User: A glutamate in a loop beside a run of strands marks this site on a bacterial DUF4926 domain-containing protein. How does the antibody Fv meet it?

Target: MAPLFESGKTYTFYFSQEHGDTSITGLVVSYESPLVKIETEGLTRIINCSSAYFVEAVAKKEDEDLEGEVSD

Starting design: VH: EVQLVESGGGLVQPGGSLRLSCAASGFTFSSAWMHWVRQAPGKGLEWVAYIYPLVSETYYADSVKGRFTISADTSKNTAYLQMNSLRAEDTAVYYCARLSQDVLLGEEYENYWGQGTLVTVSS VL: DIQMTQSPSSLSASVGDRVTITCRASQSVRFLLAWYQQKPGKAPKLLIYSASNLQSGVPSRFSGSRSGTDFTLTISSLQPEDFATYYCQQPIYGEPFTFGQGTKVEIK

Backbone model:
Amino acid sequence: MAPLFESGKTYTFYFSQEHGDTSITGLVVSYESPLVKIETEGLTRIINCSSAYFVEAVAKKEDEDLEGEVSD
Amino acid sequence: EVQLVESGGGLVQPGGSLRLSCAASGFTFSSAWMHWVRQAPGKGLEWVAYIYPLVSETYYADSVKGRFTISADTSKNTAYLQMNSLRAEDTAVYYCARLSQDVLLGEEYENYWGQGTLVTVSS
Amino acid sequence: DIQMTQSPSSLSASVGDRVTITCRASQSVRFLLAWYQQKPGKAPKLLIYSASNLQSGVPSRFSGSRSGTDFTLTISSLQPEDFATYYCQQPIYGEPFTFGQGTKVEIK
Repeated sequence: MAPLFESGKTYTFYFSQEHGDTSITGLVVSYESPLVKIETEGLTRIINCSSAYFVEAVAKKEDEDLEGEVSD
Repeated sequence: EVQLVESGGGLVQPGGSLRLSCAASGFTFSSAWMHWVRQAPGKGLEWVAYIYPLVSETYYADSVKGRFTISADTSKNTAYLQMNSLRAEDTAVYYCARLSQDVLLGEEYENYWGQGTLVTVSS
Repeated sequence: DIQMTQSPSSLSASVGDRVTITCRASQSVRFLLAWYQQKPGKAPKLLIYSASNLQSGVPSRFSGSRSGTDFTLTISSLQPEDFATYYCQQPIYGEPFTFGQGTKVEIK
């Protein structure tokens, strides 16, 4: 069974809060439902995906140019 | 104080190559999303590419895929744009930018631009 | 790709006028829409992020609003220093970071 979040992939996490909408984009380090640990802009964050404020997480669209590419 | 300084622009013939540099200071480079944005003379802004150095994630506009390569050297706090197979339509001012990908309540949105470097592709 | 269509492409207005510039996204960009000002020979300057949030140091005569995929930049009382070209831009992760084609504001 594939995990809901793939370690080593980047996602944008969307939240809808009383005082405004927010988003955080980060690299998933680990996932232990309902908690996901991410690295974002110099910080490690733990997101509770069962929070009433959580809307969804969206992964980067697959880019065929990256197929077979070795990156530094 | 945040500074972004582009260099490496100049005159080059069609089919040639050129490497742009963006020297960064005043923020943690390895965790910043770094972009190249270009502007042809008298035209609008066109996003070119980004790199997220922490994981070496890159993404390119369709107009430059296969010809341009963005890279970063975190030991030098510098982003690069290697431009190959240059064409006349690549003539533009190239801006380096640090643009936040996070929108948080009560926090400043990071948005910094260099002054640009001119690339001219002409016979 | 998400296309950003700005209108008008140019306009002329007098000091003190209310100026409205619109930007339409070809698909949802949620709340993630930025407005930039650019003067000749200068890098773009961010005015508005997330559709309606004023960037620090930007005069309060600038405001942004959203209705679905339609976004509006308003200058409530045009000043001489507002003579510039304005761009909208969507920064959705996973998409190319497309700009609108620009709106040139000329002061009569």

Expert: That residue, Glu41, faces the heavy-chain loops, while CDR-H3 runs along target residues Ser23 to Thr25. H: and L: mark the antibody's heavy and light chains, each numbered sequentially, and unprefixed residues are the target's. All structures and binding outcomes here are computer predictions, not measurements.

User: What does L:F31Y do in CDR-L1, where the phenylalanine lies against Asp21, Thr22 and Ser23?

Expert: It comes out behind the starting design in the prediction. No reliable binding geometry emerges, so any reason is tentative, but the added hydroxyl may be too polar or bulky here.

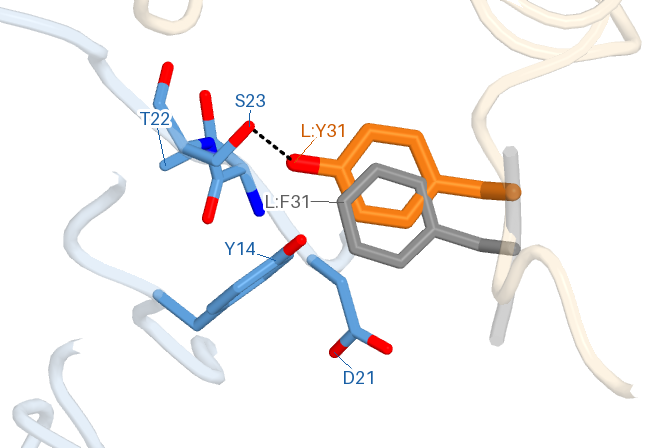
L:F31Y beside Asp21, Thr22 and Ser23, with the old side chain gray, the new one orange and the target blue. These views use one predicted model apiece and draw its polar contacts as dashes; the text counts only contacts that most of the models share.

User: What about H:D102V with L:G94D? In CDR-H3, H:Asp102 touches Ile24, hydrogen-bonds to the Thr25 backbone and sits near Glu41. In CDR-L3, L:Gly94 grazes Lys60 and Lys61.

Expert: This variant is expected to be a much stronger binder and becomes the current lead. H:Val102 rests against Ile24 and Glu41, while L:Asp94 forms a salt bridge with Lys60 and a hydrogen bond to the Lys61 backbone. Relieving charge repulsion and adding attraction could both help, though their shares are unknown.

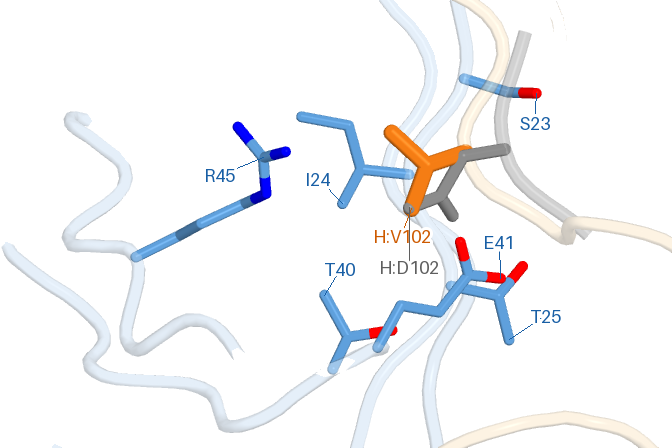
H:D102V among Ile24, Thr25 and Glu41.

User: And H:T58P with H:V102T? H:Thr58 in CDR-H2 only brushes Asp63, and the valine contacts Ile24 and Glu41.

Expert: The pair falls far behind in the prediction. H:Thr102 hydrogen-bonds to the Thr25 backbone, but H:Ser31 loses its hydrogen bonds to Glu41, and H:Pro58 makes no lasting contact. Position 102 may prefer a nonpolar group, or proline may strain CDR-H2.

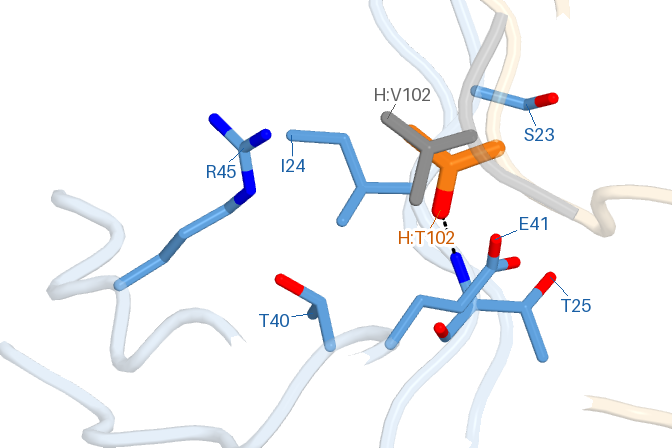
H:V102T near Ile24, Thr25 and Glu41.

User: How do H:S56D, L:L32N, L:P91L and L:F97Y fare together? L:Leu32 in CDR-L1 skims Tyr14 and Ser23, while the others, in CDR-H2 and CDR-L3, have no persistent target contact.

Expert: They come out ahead in the prediction, and the current lead takes all four. Their own contacts stay the same, but H:Ser31 now touches Thr40 and H:Tyr52 hydrogen-bonds to the Leu27 backbone. The loops may settle differently, though no single edit can be credited.

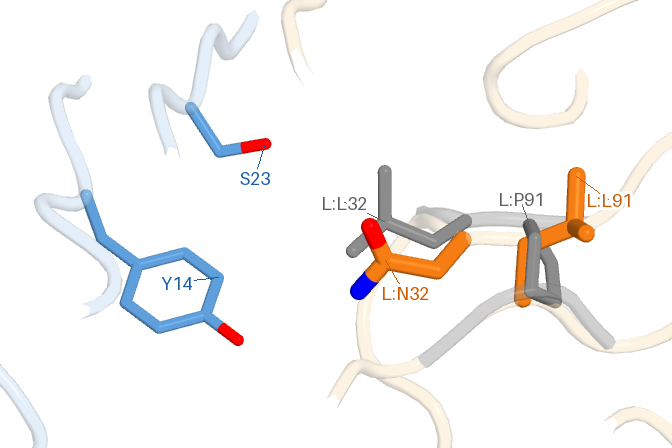
L:L32N and L:P91L, shown with Tyr14 and Ser23.

User: Does L:N53R matter? This CDR-L2 asparagine has no regular partner on the target.

Expert: Predicted binding is about level, so the current lead stands. The arginine just reaches His19, probably too lightly to count.

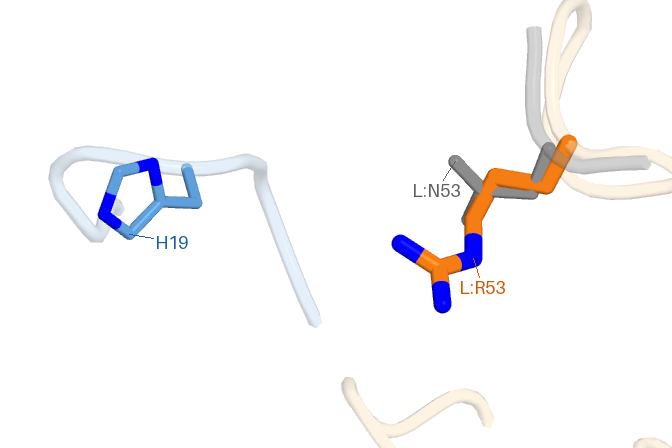
L:N53R and the target's His19.

User: What happens with H:V55L, H:V103L, H:L104W and L:F31D? H:Val55 in CDR-H2 touches Leu27. In CDR-H3, H:Val103 pairs its backbone with Ser23 and H:Leu104 meets Ile24. L:Phe31 covers Asp21 to Ser23.

Expert: A much weaker binder is expected, and the model finds no convincing placement. The larger side chains may crowd the strands, and an aspartate could repel Asp21, but these effects cannot be separated.

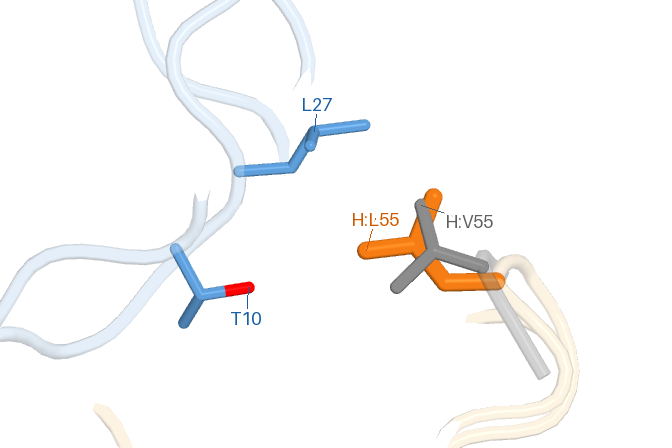
H:V55L near Thr10 and Leu27, overlaid on the current lead's pose.

User: What of H:L105I, where the CDR-H3 leucine lies against Gln17, His19, Gly20 and Thr22?

Expert: The prediction hardly moves, and leucine stays. Isoleucine touches the same residues, suggesting that either branched shape fits.

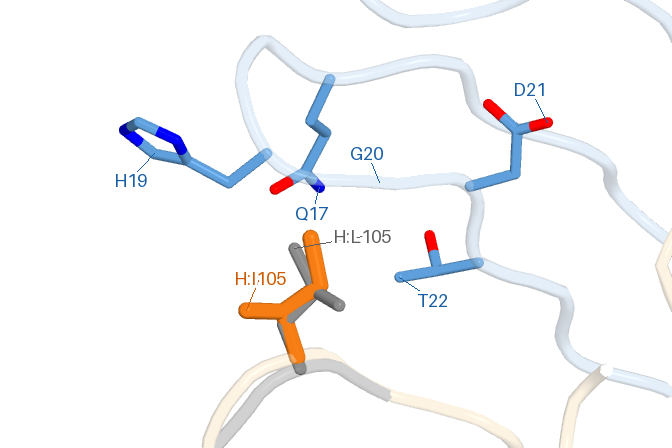
L105I on the heavy chain, beside Gln17, His19, Gly20 and Thr22.

User: And H:R98K with L:F31M? H:Arg98, at the base of CDR-H3, forms a salt bridge with Glu41, and L:Phe31 still spans Asp21 to Ser23.

Expert: The variant is expected to bind about as well as the current lead, which is retained. Lysine keeps the salt bridge, and methionine covers Asp21 and Thr22, although Ser23 is lost and H:Glu110 comes near Glu41. Preserving the positive charge and the nonpolar contact seems sufficient.

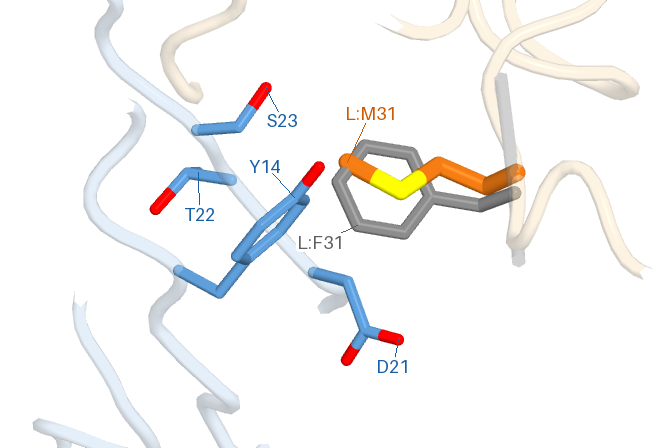
L:F31M alongside Asp21, Thr22 and Ser23.

User: How about H:S31T with H:Y52H? H:Ser31 in CDR-H1 touches Thr40 and hydrogen-bonds to the backbone of Glu41 and Gly42. H:Tyr52 in CDR-H2 hydrogen-bonds to the backbone of Leu27 and Glu39.

Expert: In the prediction they land far behind, with no dependable pose. Threonine's extra methyl may crowd the Glu41 loop, or the smaller, more polar histidine may suit Leu27 poorly.

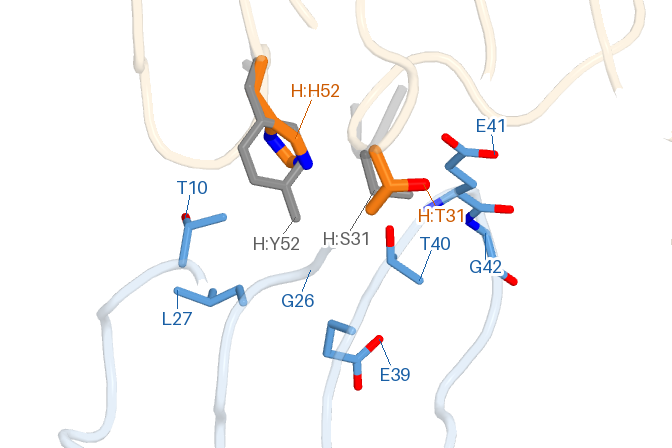
H:S31T and H:Y52H near Leu27, Glu39 and Glu41, overlaid on the current lead's pose.

User: What does H:Q101H change? This CDR-H3 glutamine rests on Thr25, and its backbone hydrogen-bonds to Thr25 and Glu41.

Expert: It is expected to be a weaker binder. Histidine keeps those contacts, but H:Ser31 leaves Thr40, H:Tyr52 loses its bond to Leu27, and H:Glu110 approaches the like-charged Glu41. The stiffer ring may displace neighbouring loops.

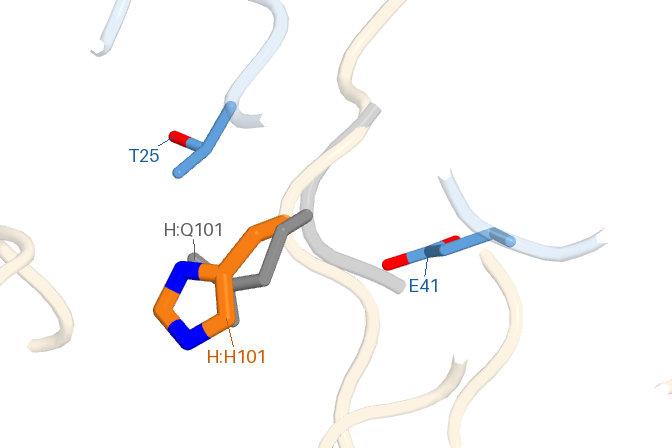
H:Q101H beside Thr25 and Glu41.

User: And H:Y52F, at the tyrosine that hydrogen-bonds to the Leu27 and Glu39 backbone?

Expert: Phenylalanine comes out ahead in the prediction and joins the current lead. Its ring sits against Leu27, and H:Trp33 gains a hydrogen bond to Thr40. Nonpolar packing apparently serves this spot better than the hydroxyl's bonds.

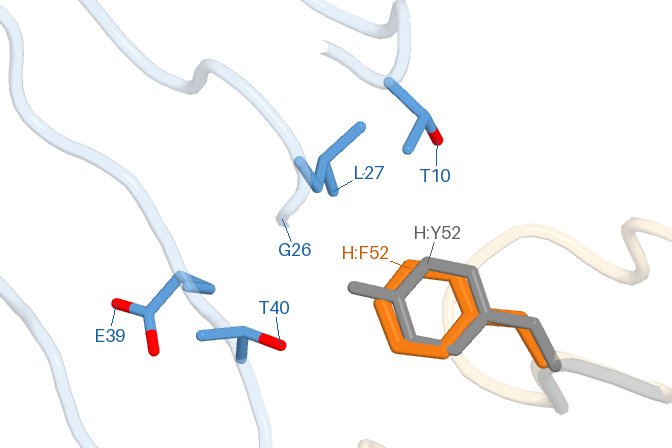
H:Y52F among Leu27, Glu39 and Thr40.

User: What about H:Y50W in CDR-H2, where the tyrosine only grazes Lys60?

Expert: The prediction puts it behind. Tryptophan makes fuller contact with Lys60, but H:Trp33 loses Thr10 and Thr40, and H:Leu54 loses Glu39. The larger ring probably nudges its neighbours out of place.

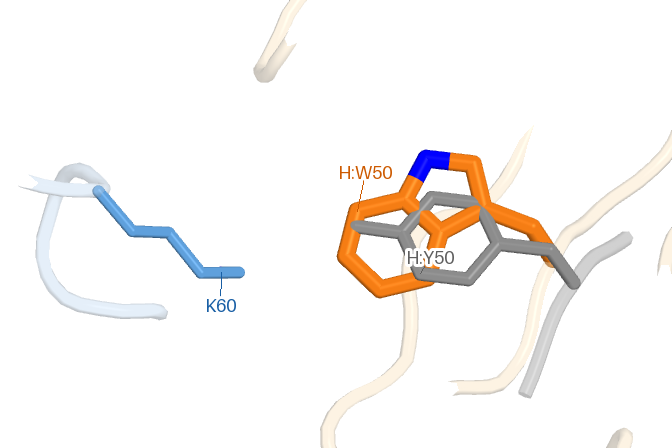
H:Y50W next to Lys60.

User: How does L:Y93A do? This CDR-L3 tyrosine contacts Thr10, Thr25 and Lys60.

Expert: A weaker binder is expected. Alanine merely brushes Thr12, and the losses include the H:Glu57 salt bridge with Lys60 and the H:Trp33 bond to Thr40. The ring likely fills space and steadies nearby contacts.

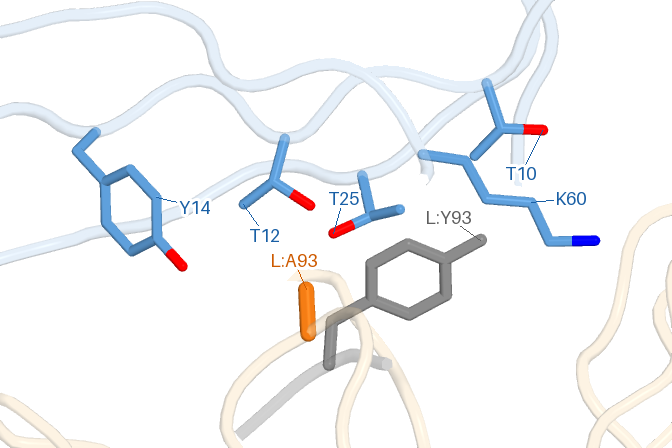
L:Y93A with Thr10, Thr12, Thr25 and Lys60.

User: What about H:S100A, L:R30K, L:F31G and L:D94Y? H:Ser100 in CDR-H3 hydrogen-bonds to Glu41, and L:Arg30 in CDR-L1 touches Tyr14 and pairs with Glu56. L:Phe31 covers Asp21 to Ser23, and L:Asp94 engages Lys60 and Lys61.

Expert: This variant comes out far behind in the prediction and cannot be placed reliably. Removing a hydroxyl, a packing ring and a negative charge together may cost too much, though the individual effects are unknown.

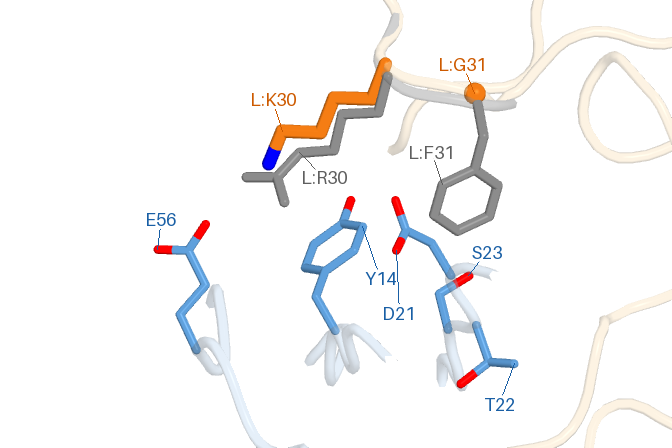
L:F31G and L:R30K near Tyr14, Thr22 and Glu56, overlaid on the current lead's pose.

User: And H:S31I, H:Q101Y, L:R30H and L:D94N? H:Ser31 holds the Glu41 loop, H:Gln101 meets Thr25 and Glu41, and L:Arg30 and L:Asp94 pair with Glu56 and Lys60, respectively.

Expert: It is expected to be a far weaker binder, with no trustworthy pose. Added bulk on the heavy chain or lost charges on the light chain could be responsible.

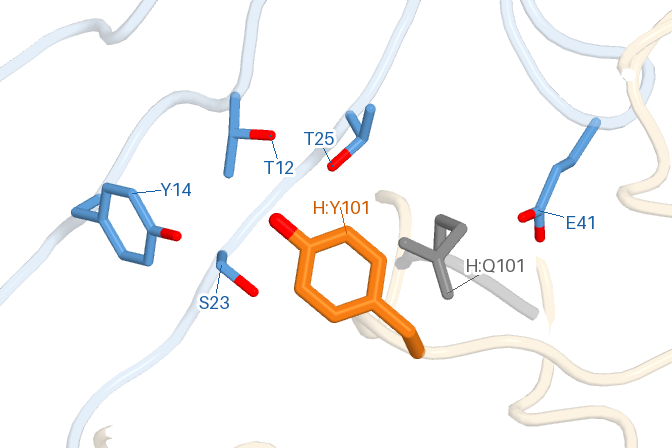
H:Q101Y near Ser23, Thr25 and Glu41, overlaid on the current lead's pose.

User: Which design is best overall, and what does this target want?

Expert: The best carries H:Y52F, H:S56D, H:D102V, L:L32N, L:P91L, L:G94D and L:F97Y. It comes out far ahead of the start in the prediction, with a confidently modelled interface.

Final design: VH: EVQLVESGGGLVQPGGSLRLSCAASGFTFSSAWMHWVRQAPGKGLEWVAYIFPLVDETYYADSVKGRFTISADTSKNTAYLQMNSLRAEDTAVYYCARLSQVVLLGEEYENYWGQGTLVTVSS VL: DIQMTQSPSSLSASVGDRVTITCRASQSVRFNLAWYQQKPGKAPKLLIYSASNLQSGVPSRFSGSRSGTDFTLTISSLQPEDFATYYCQQLIYDEPYTFGQGTKVEIK

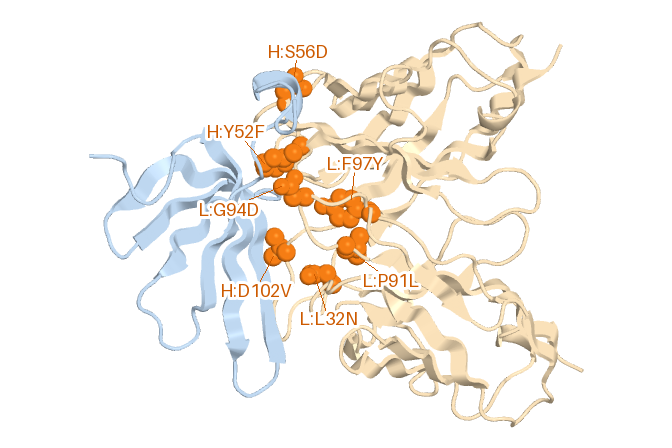
The final complex, with the target pale blue, the binder pale orange and the changed side chains as orange spheres.

The predictions favor meeting Glu41 with a positive charge at H:98, small serines at H:31 and H:100, and a nonpolar valine at H:102. CDR-H3 pairs its backbone with Ser23 and Thr25, preferring glutamine at H:101 and accepting leucine or isoleucine at H:105. Leu27 suits phenylalanine at H:52, the Asp21 to Ser23 stretch takes phenylalanine or methionine at L:31, and H:Trp33 and L:Tyr93 cover Thr10 and Thr25. Acidic H:Glu57, L:Asp94 and L:Glu95 complement Lys60 and Lys61, while L:Arg30 answers Glu56.

Single edits argue against tyrosine at L:31, histidine at H:101, tryptophan at H:50 and alanine at L:93. Combined edits suggest, less firmly, avoiding acids beside Glu41, extra bulk along the strands and the loss of salt bridges.